A protein surface rich in glycine and alanine offers few side chains to grip, so a binder must fit against exposed backbone while also accommodating the aromatic and charged groups nearby. A site of this kind, formed by strands and loops of a CHRD domain-containing protein from Pseudomonadota, was the target for a 119-residue nanobody. All structures and binding effects described here came from computation, not measurement.

Target sequence: MRMRTLFSMLALTVAAPAAAQTAAPMNPGQAIEAVAASKTGAVEGVFEFVVASAGAGGFSVYLNSAANYRDPGNLTIELHSAAIAALKQKLGGYPEDLLTGKRVRVKGIARRVPVGAHFQTRIAVDSVAQIEILG

Starting nanobody: QVQLVESGGGLVQAGGSLRLSCGASGTIADIITEGWYRQASGKQRELVASIDSDGNPGYADSVKGRFTISRDNAKNTVYLQMNSLKPEDTAVYYCKALEDGDSGFKDYWGQGTQVTVSS

Modelled complex:
């Protein structure tokens, strides 16, 4: 007598897609070295540091990685109006008052910019989507 | 101590023009931003116009198209050209410089100049 063959359902485990990898964030020293090595004076990337000092000037907010901006290791985030407005809503206060001592991660372009007789390496932030506050 | 000094204020009829100047009594080494603020009687001080170290200007919505900020680096002087003046522009106008220096950020303020726009 014939035995019935049972077809087992093949369970396909669908692996979740791997999260898109981002490049490891540059610290201020790495960012400055990369800008110095760049032929255009500009480097696109992801950058991360603890805000050592912050100030508002005109329609911009400046976040430094060092207390002394002339420190050769200083990296500056320049927040523009749309980013400031969105951060103010998110933080419940002014970014320049609330971000000192916070770790920030920013996606953008680091450029060498003249300031008086010196240079800063700056990252312009036009959108809150470019910046994340890690704590 | 460096002082900022405003000049060019006064009384003007509506529709008129004034040019404000802001000079310094000495050198501020590392100015990152300069700006003009105004304070009307009984109001909070508000930012009117700014200019960054690259010469890029910014304006409050209430003055766009009427006011122009500029800097003469040779004279170390910042100007505010005010055209099409309105009674609502009546205020004390202050210049400010933000220094990003060795001890962190520092503000320098002028003493102000009165602008009065008559109807």
């Amino acid at each position: 007598m014939r035995m019935r063959t049972l077809f087992s359902m093949l369970a396909l485990t669908v692996a979740a897609p791997a999260a898109a990898q981002t490049a490891a964030p540059m610290n201020p020293g790495q960012a400055i070295e990369a800008v110095a090595a760049s032929k255009t004076g500009a480097v696109e990337g992801v950058f991360e540091f603890v805000v050592a000092s912050a100030g508002a000037g005109g329609f911009s907010v400046y976040l430094n990685s060092a207390a002394n901006y002339r420190d050769p290791g200083n990296l500056t985030i320049e927040l523009h109006s749309a980013a400031i407005a969105a951060l103010k809503q998110k933080l419940g206060g002014y970014p320049e008052d609330l971000l000192t001592g916070k770790r920030v991660r920013v996606k953008g372009i680091a450029r060498r910019v003249p300031v008086g007789a010196h240079f800063q390496t700056r990252i312009a932030v036009d959108s809150v989507a470019q910046i994340e506050i890690l704590g | 101590q460096v002082q900022l000094v405003e000049s060019g204020g006064g009384l003007v009829q509506a529709g008129g023009s004034l040019r404000l100047s802001c000079g310094a009594s000495g050198t501020i080494a590392d100015i990152i931003t300069e700006g003009w603020y105004r304070q009307a009687s009984g109001k909070q001080r508000e930012l009117v116009a700014s200019i960054d170290s690259d010469g890029n200007p910014g304006y409050a919505d209430s003055v766009k198209g009427r006011f122009t900020i500029s800097r003469d680096n040779a004279k170390n002087t910042v100007y505010l050209q005010m055209n099409s003046l309105k009674p609502e522009d009546t205020a004390v106008y202050y210049c400010k410089a933000l220094e990003d220096g060795d001890s962190g950020f520092k503000d320098y303020w002028g003493q102000g100049t009165q602008v009065t726009v008559s109807s």

Residues are numbered sequentially along each chain, not by an antibody scheme. Every edit was made to the nanobody, and each step was compared with the reference, the best design up to that point.

The first step was I32W in CDR1, where isoleucine lay against target Y62 and R122. The modelled interaction became much weaker. No reliable pose emerged, perhaps because the larger ring could not be accommodated with the surrounding residues unchanged.

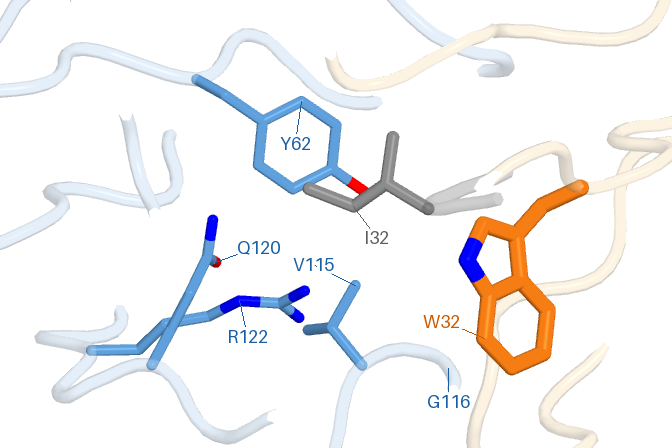
I32W near target Y62, V115 and R122, with the old side chain gray, the new one orange and target residues blue. Only one of the repeated predictions is pictured each time, with dashes for its possible hydrogen bonds; some don't hold up in repeat predictions, and the text doesn't count them.

Next came I32A/S50R/D102Y. Besides I32, it replaced a CDR2 serine resting on target G58 and F59 and a CDR3 aspartate paired with target R70. The predicted interaction weakened sharply, and the nanobody could not be placed with confidence. Lost packing, a bulky arginine or the missing salt bridge could each have contributed.

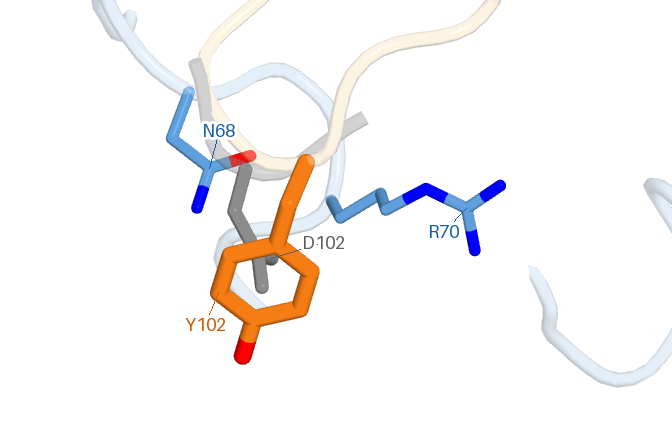
D102Y beside target N68 and R70.

T33P/S53G/F105I altered all three CDRs. T33 touched target G57 and hydrogen-bonded to Y62, binder S53 bonded to the backbone of target P114, and F105 covered target S53, A54, G55, Y62 and N64. The result was a far weaker modelled interaction with no dependable pose. Removing two hydroxyls and a flat ring together left the cause unresolved.

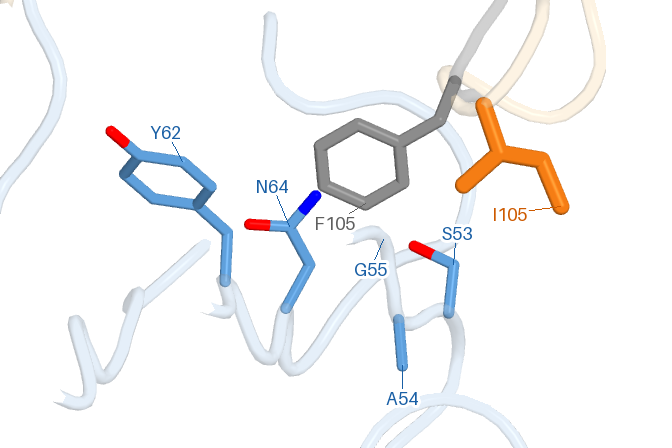
F105I against target S53, A54, G55, Y62 and N64.

I32W/T33D/S50H combined changes at the residues facing target Y62 and R122, G57 and Y62, and G58 and F59, respectively. The modelled interaction grew much stronger, and this variant became the reference. In a shifted pose, W32 packed against target Y62, Y69 and V115, D33 lay on G57 and hydrogen-bonded to the G58 backbone, and H50 rested on G58 and F59. Elsewhere, L98 reached target G55, D102 bonded to target N68, and the F105 backbone bonded to target S53. Since tryptophan alone had fared poorly, it probably needed one or both accompanying edits to settle into place.

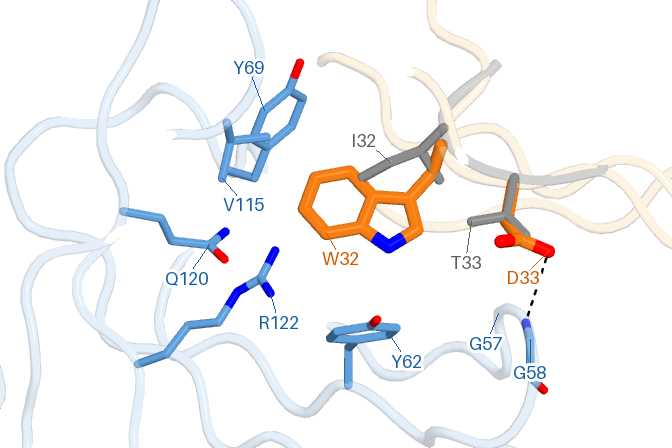
I32W and T33D among target G57, G58, Y62, Y69 and V115.

D30E lengthened the CDR1 side chain that formed a salt bridge with target R70. The computed interaction weakened, although glutamate kept the bridge. The contacts did not explain the loss, but a more flexible side chain may cost more to immobilize.

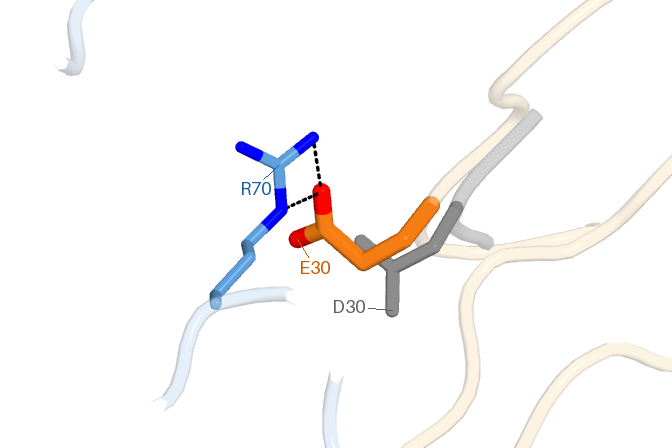
D30E beside target R70.

G58M added a side chain to a binder CDR2 glycine that only grazed target F59. This made the modelled interaction far weaker and left the pose uncertain. There may have been no room for methionine, or the loop may have relied on glycine's backbone freedom.

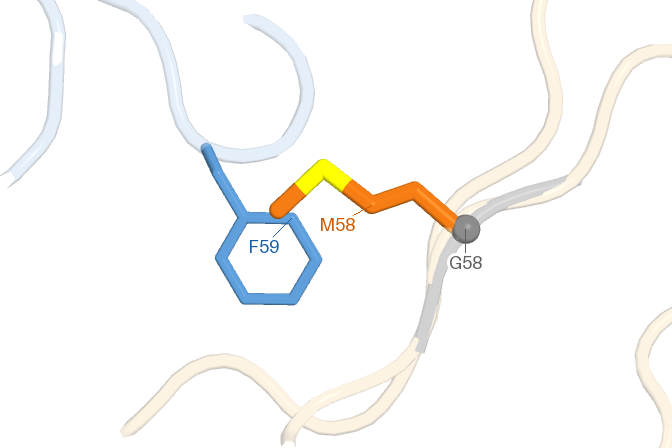
Binder G58M near target F59.

D33E/G58Y/Y59F extended the aspartate held against target G57 and G58, and changed binder G58 and Y59, both at the fringe of target F59. Again the predicted interaction was much weaker, with no credible pose. Bulk at binder position 58 was a plausible cause, given the methionine result, but the other edits could not be excluded.

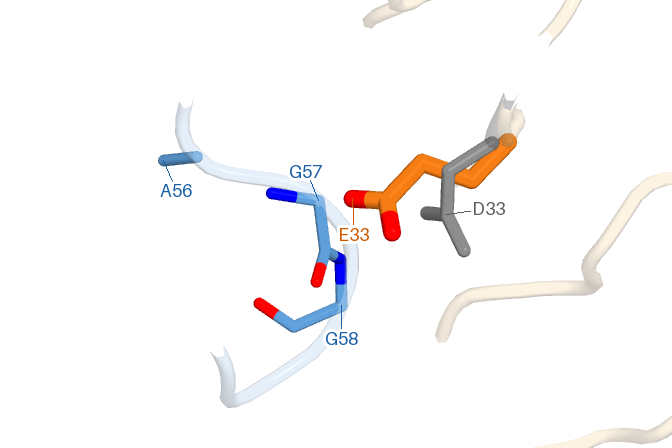
D33E beside target A56, G57 and G58.

L98A shortened the CDR3 leucine that lay on target G55. The modelled interaction weakened greatly, and no convincing pose was found. Because glycine has no side chain to offer, the binder probably had to supply the nonpolar bulk that filled this space.

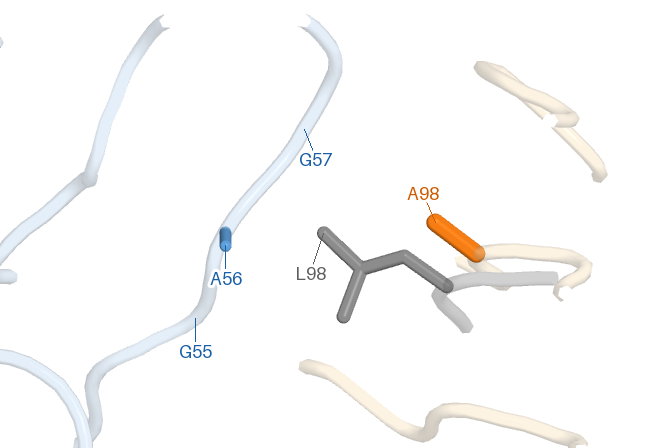
L98A facing target G55, A56 and G57.

D100A trimmed another CDR3 residue, which packed on target Y69 but no longer made its original hydrogen bonds to target N64 and Q120. The computed interaction strengthened, and the edit joined the reference. Alanine still touched Y69, so it likely preserved the packing while avoiding the cost of stripping water from an unpartnered carboxylate.

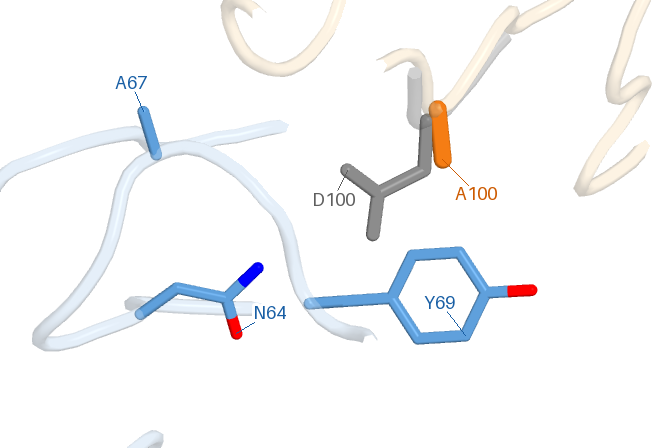
D100A near target N64, A67 and Y69.

H50S restored the original serine where histidine covered target G58 and F59. A much weaker modelled interaction followed. Serine scarcely reached either residue, and the bond from the F105 backbone to target S53 disappeared, although the backbone of framework R45 gained one to target Y94. The histidine ring apparently filled space that helped keep the wider interface seated.

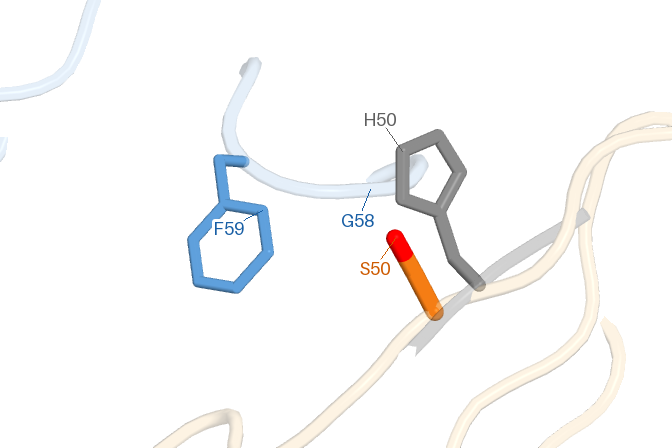
H50S opposite target G58 and F59.

D30S/Y59N/G104A changed the partner of target R70, the tyrosine brushing target F59, and a CDR3 glycine whose backbone bonded to that of target A67. The predicted interaction became far weaker, and the pose was unreliable. Losing the charge pair or constraining the glycine turn might have been responsible, but no edit was tested separately.

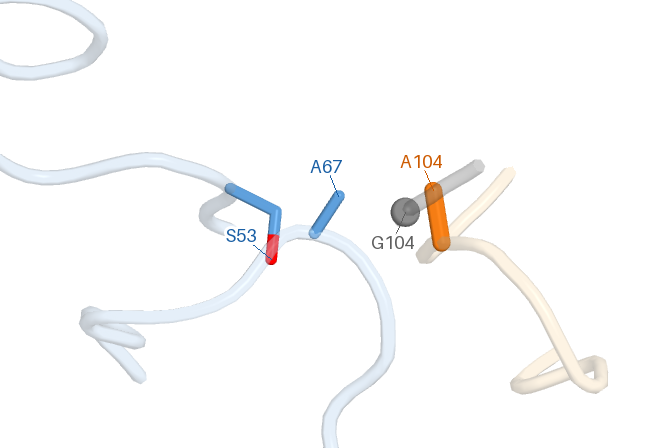
G104A near target S53 and A67.

S53L replaced a binder CDR2 serine that by now had no consistent contact with the target. The modelled interaction got stronger, and the reference took up the edit. Leucine packed against target V115, while neighboring D54 gained a hydrogen bond to the backbone of target G116. An idle polar position had become a hydrophobic contact, which probably also steadied the loop.

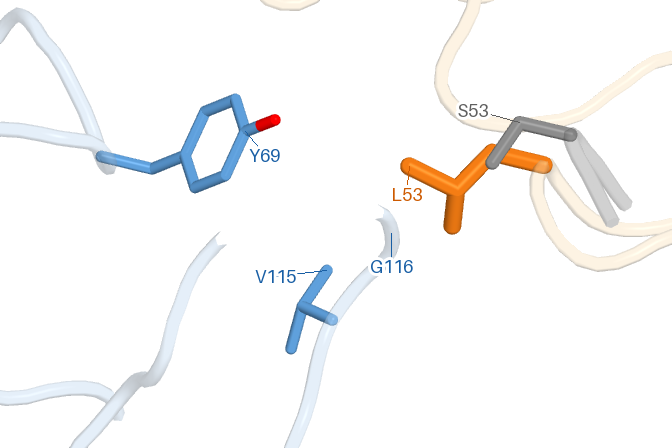
Binder S53L near target Y69, V115 and G116.

D102K reversed the charge of the residue bonded to target N68. The computed interaction was essentially unchanged, so the reference kept aspartate. Lysine only skimmed target A67 and N68, suggesting that neither the hydrogen bond nor the negative charge mattered much in this pose.

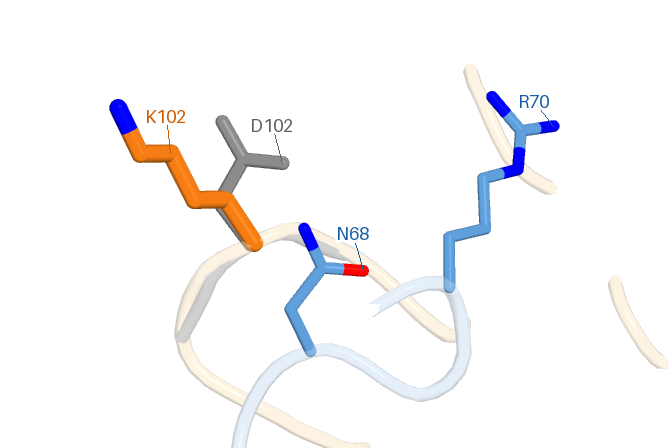
D102K beside target N68 and R70.

W32I put isoleucine back in place of the tryptophan lying against target Y62, Y69 and V115. The modelled interaction became weaker. Isoleucine retained only Y69; L98 lost target G55 and F105 lost its backbone bond to target S53, though D102 gained a backbone bond to target N68. In this setting, the broad indole seemed to span a patch that isoleucine could not.

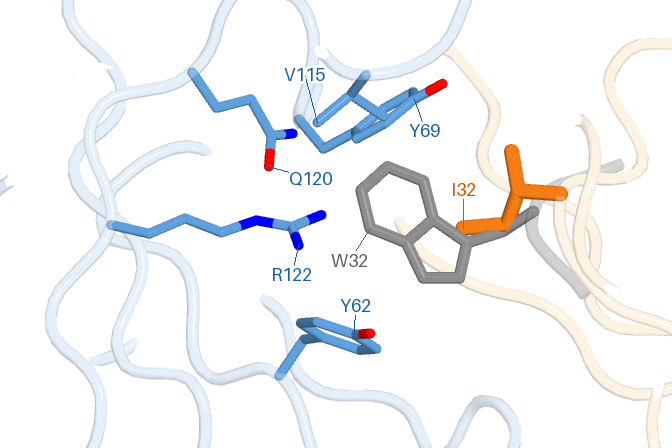
W32I among target Y62, Y69 and V115.

H50F/D102N/F105Y made conservative-looking changes to the ring on target G58 and F59, the partner of target N68, and the ring covering target S53 to G55, Y62 and N64. The predicted interaction weakened markedly. F50 and N102 kept their predecessors' contacts. Y105 stayed on target S53 to G55 and hydrogen-bonded to N64, but lost the packing on Y62 and N64 and the backbone bond to S53, while L98 left target G55. The added hydroxyl may have displaced the ring, although an effect of F50 or N102 remained possible.

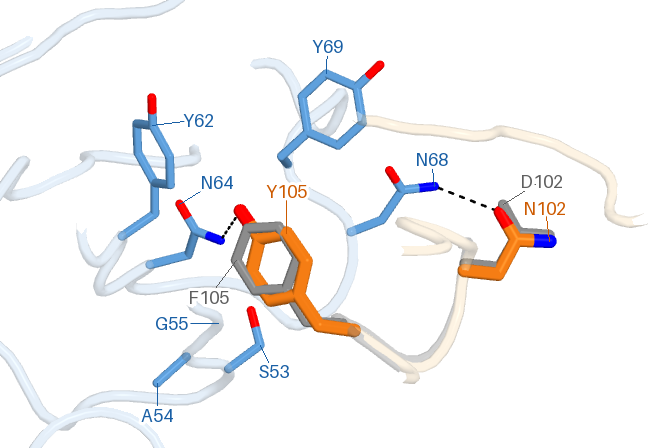
F105Y and D102N near target S53, G55, Y62, N64 and N68.

H50S/L53S/S103P replaced the residues packing on target G58, F59 and V115, along with a CDR3 serine lightly touching target A67. The modelled interaction was far weaker, with no trustworthy pose. This agreed with the earlier single edits favoring histidine and leucine over serine, and left the effect of proline unknown.

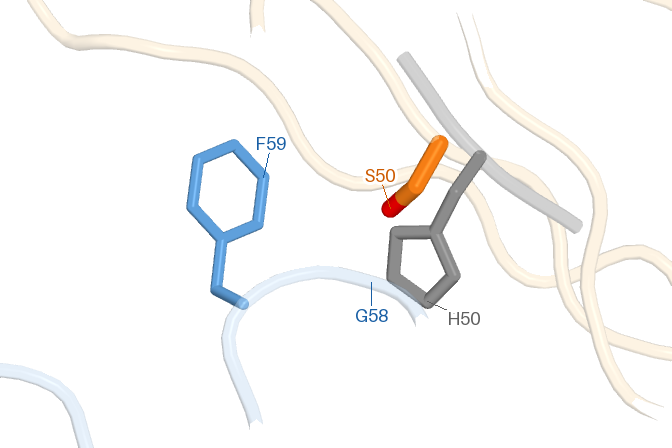
H50S facing target G58 and F59.

The best design overall carried I32W/T33D/S50H/S53L/D100A. Its modelled interaction was much stronger than that of the starting nanobody, and its interface was predicted with confidence.

Final nanobody: QVQLVESGGGLVQAGGSLRLSCGASGTIADIWDEGWYRQASGKQRELVAHIDLDGNPGYADSVKGRFTISRDNAKNTVYLQMNSLKPEDTAVYYCKALEAGDSGFKDYWGQGTQVTVSS

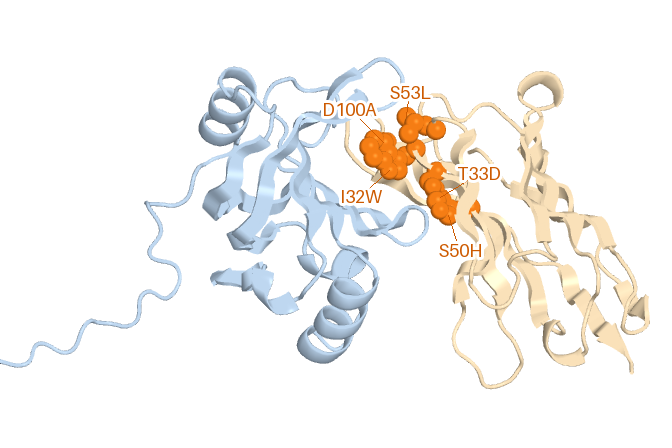
The final complex, with the target pale blue, the binder pale orange and side chains that differ from the start shown as orange spheres.

The predictions favored a binder that supplied the bulk this glycine-rich surface lacked: L98 on target G55 and A56, F105 across the adjoining strand surface, and H50, alongside framework L47, on target G58 and F59. Target Y62, Y69 and V115 suited nonpolar partners, namely W32, L53 and a small A100, with tryptophan favored only in the context that included D33 and H50. Among polar contacts, aspartate was preferred to glutamate at binder position 30, opposite target R70. D33, D54 and K96 bonded to target backbone, though none was tested alone, and position 102 tolerated either charge. The predictions argued against shrinking binder residues 32, 50, 53 or 98, adding bulk at binder G58, and leaving an unpartnered carboxylate against target Y69.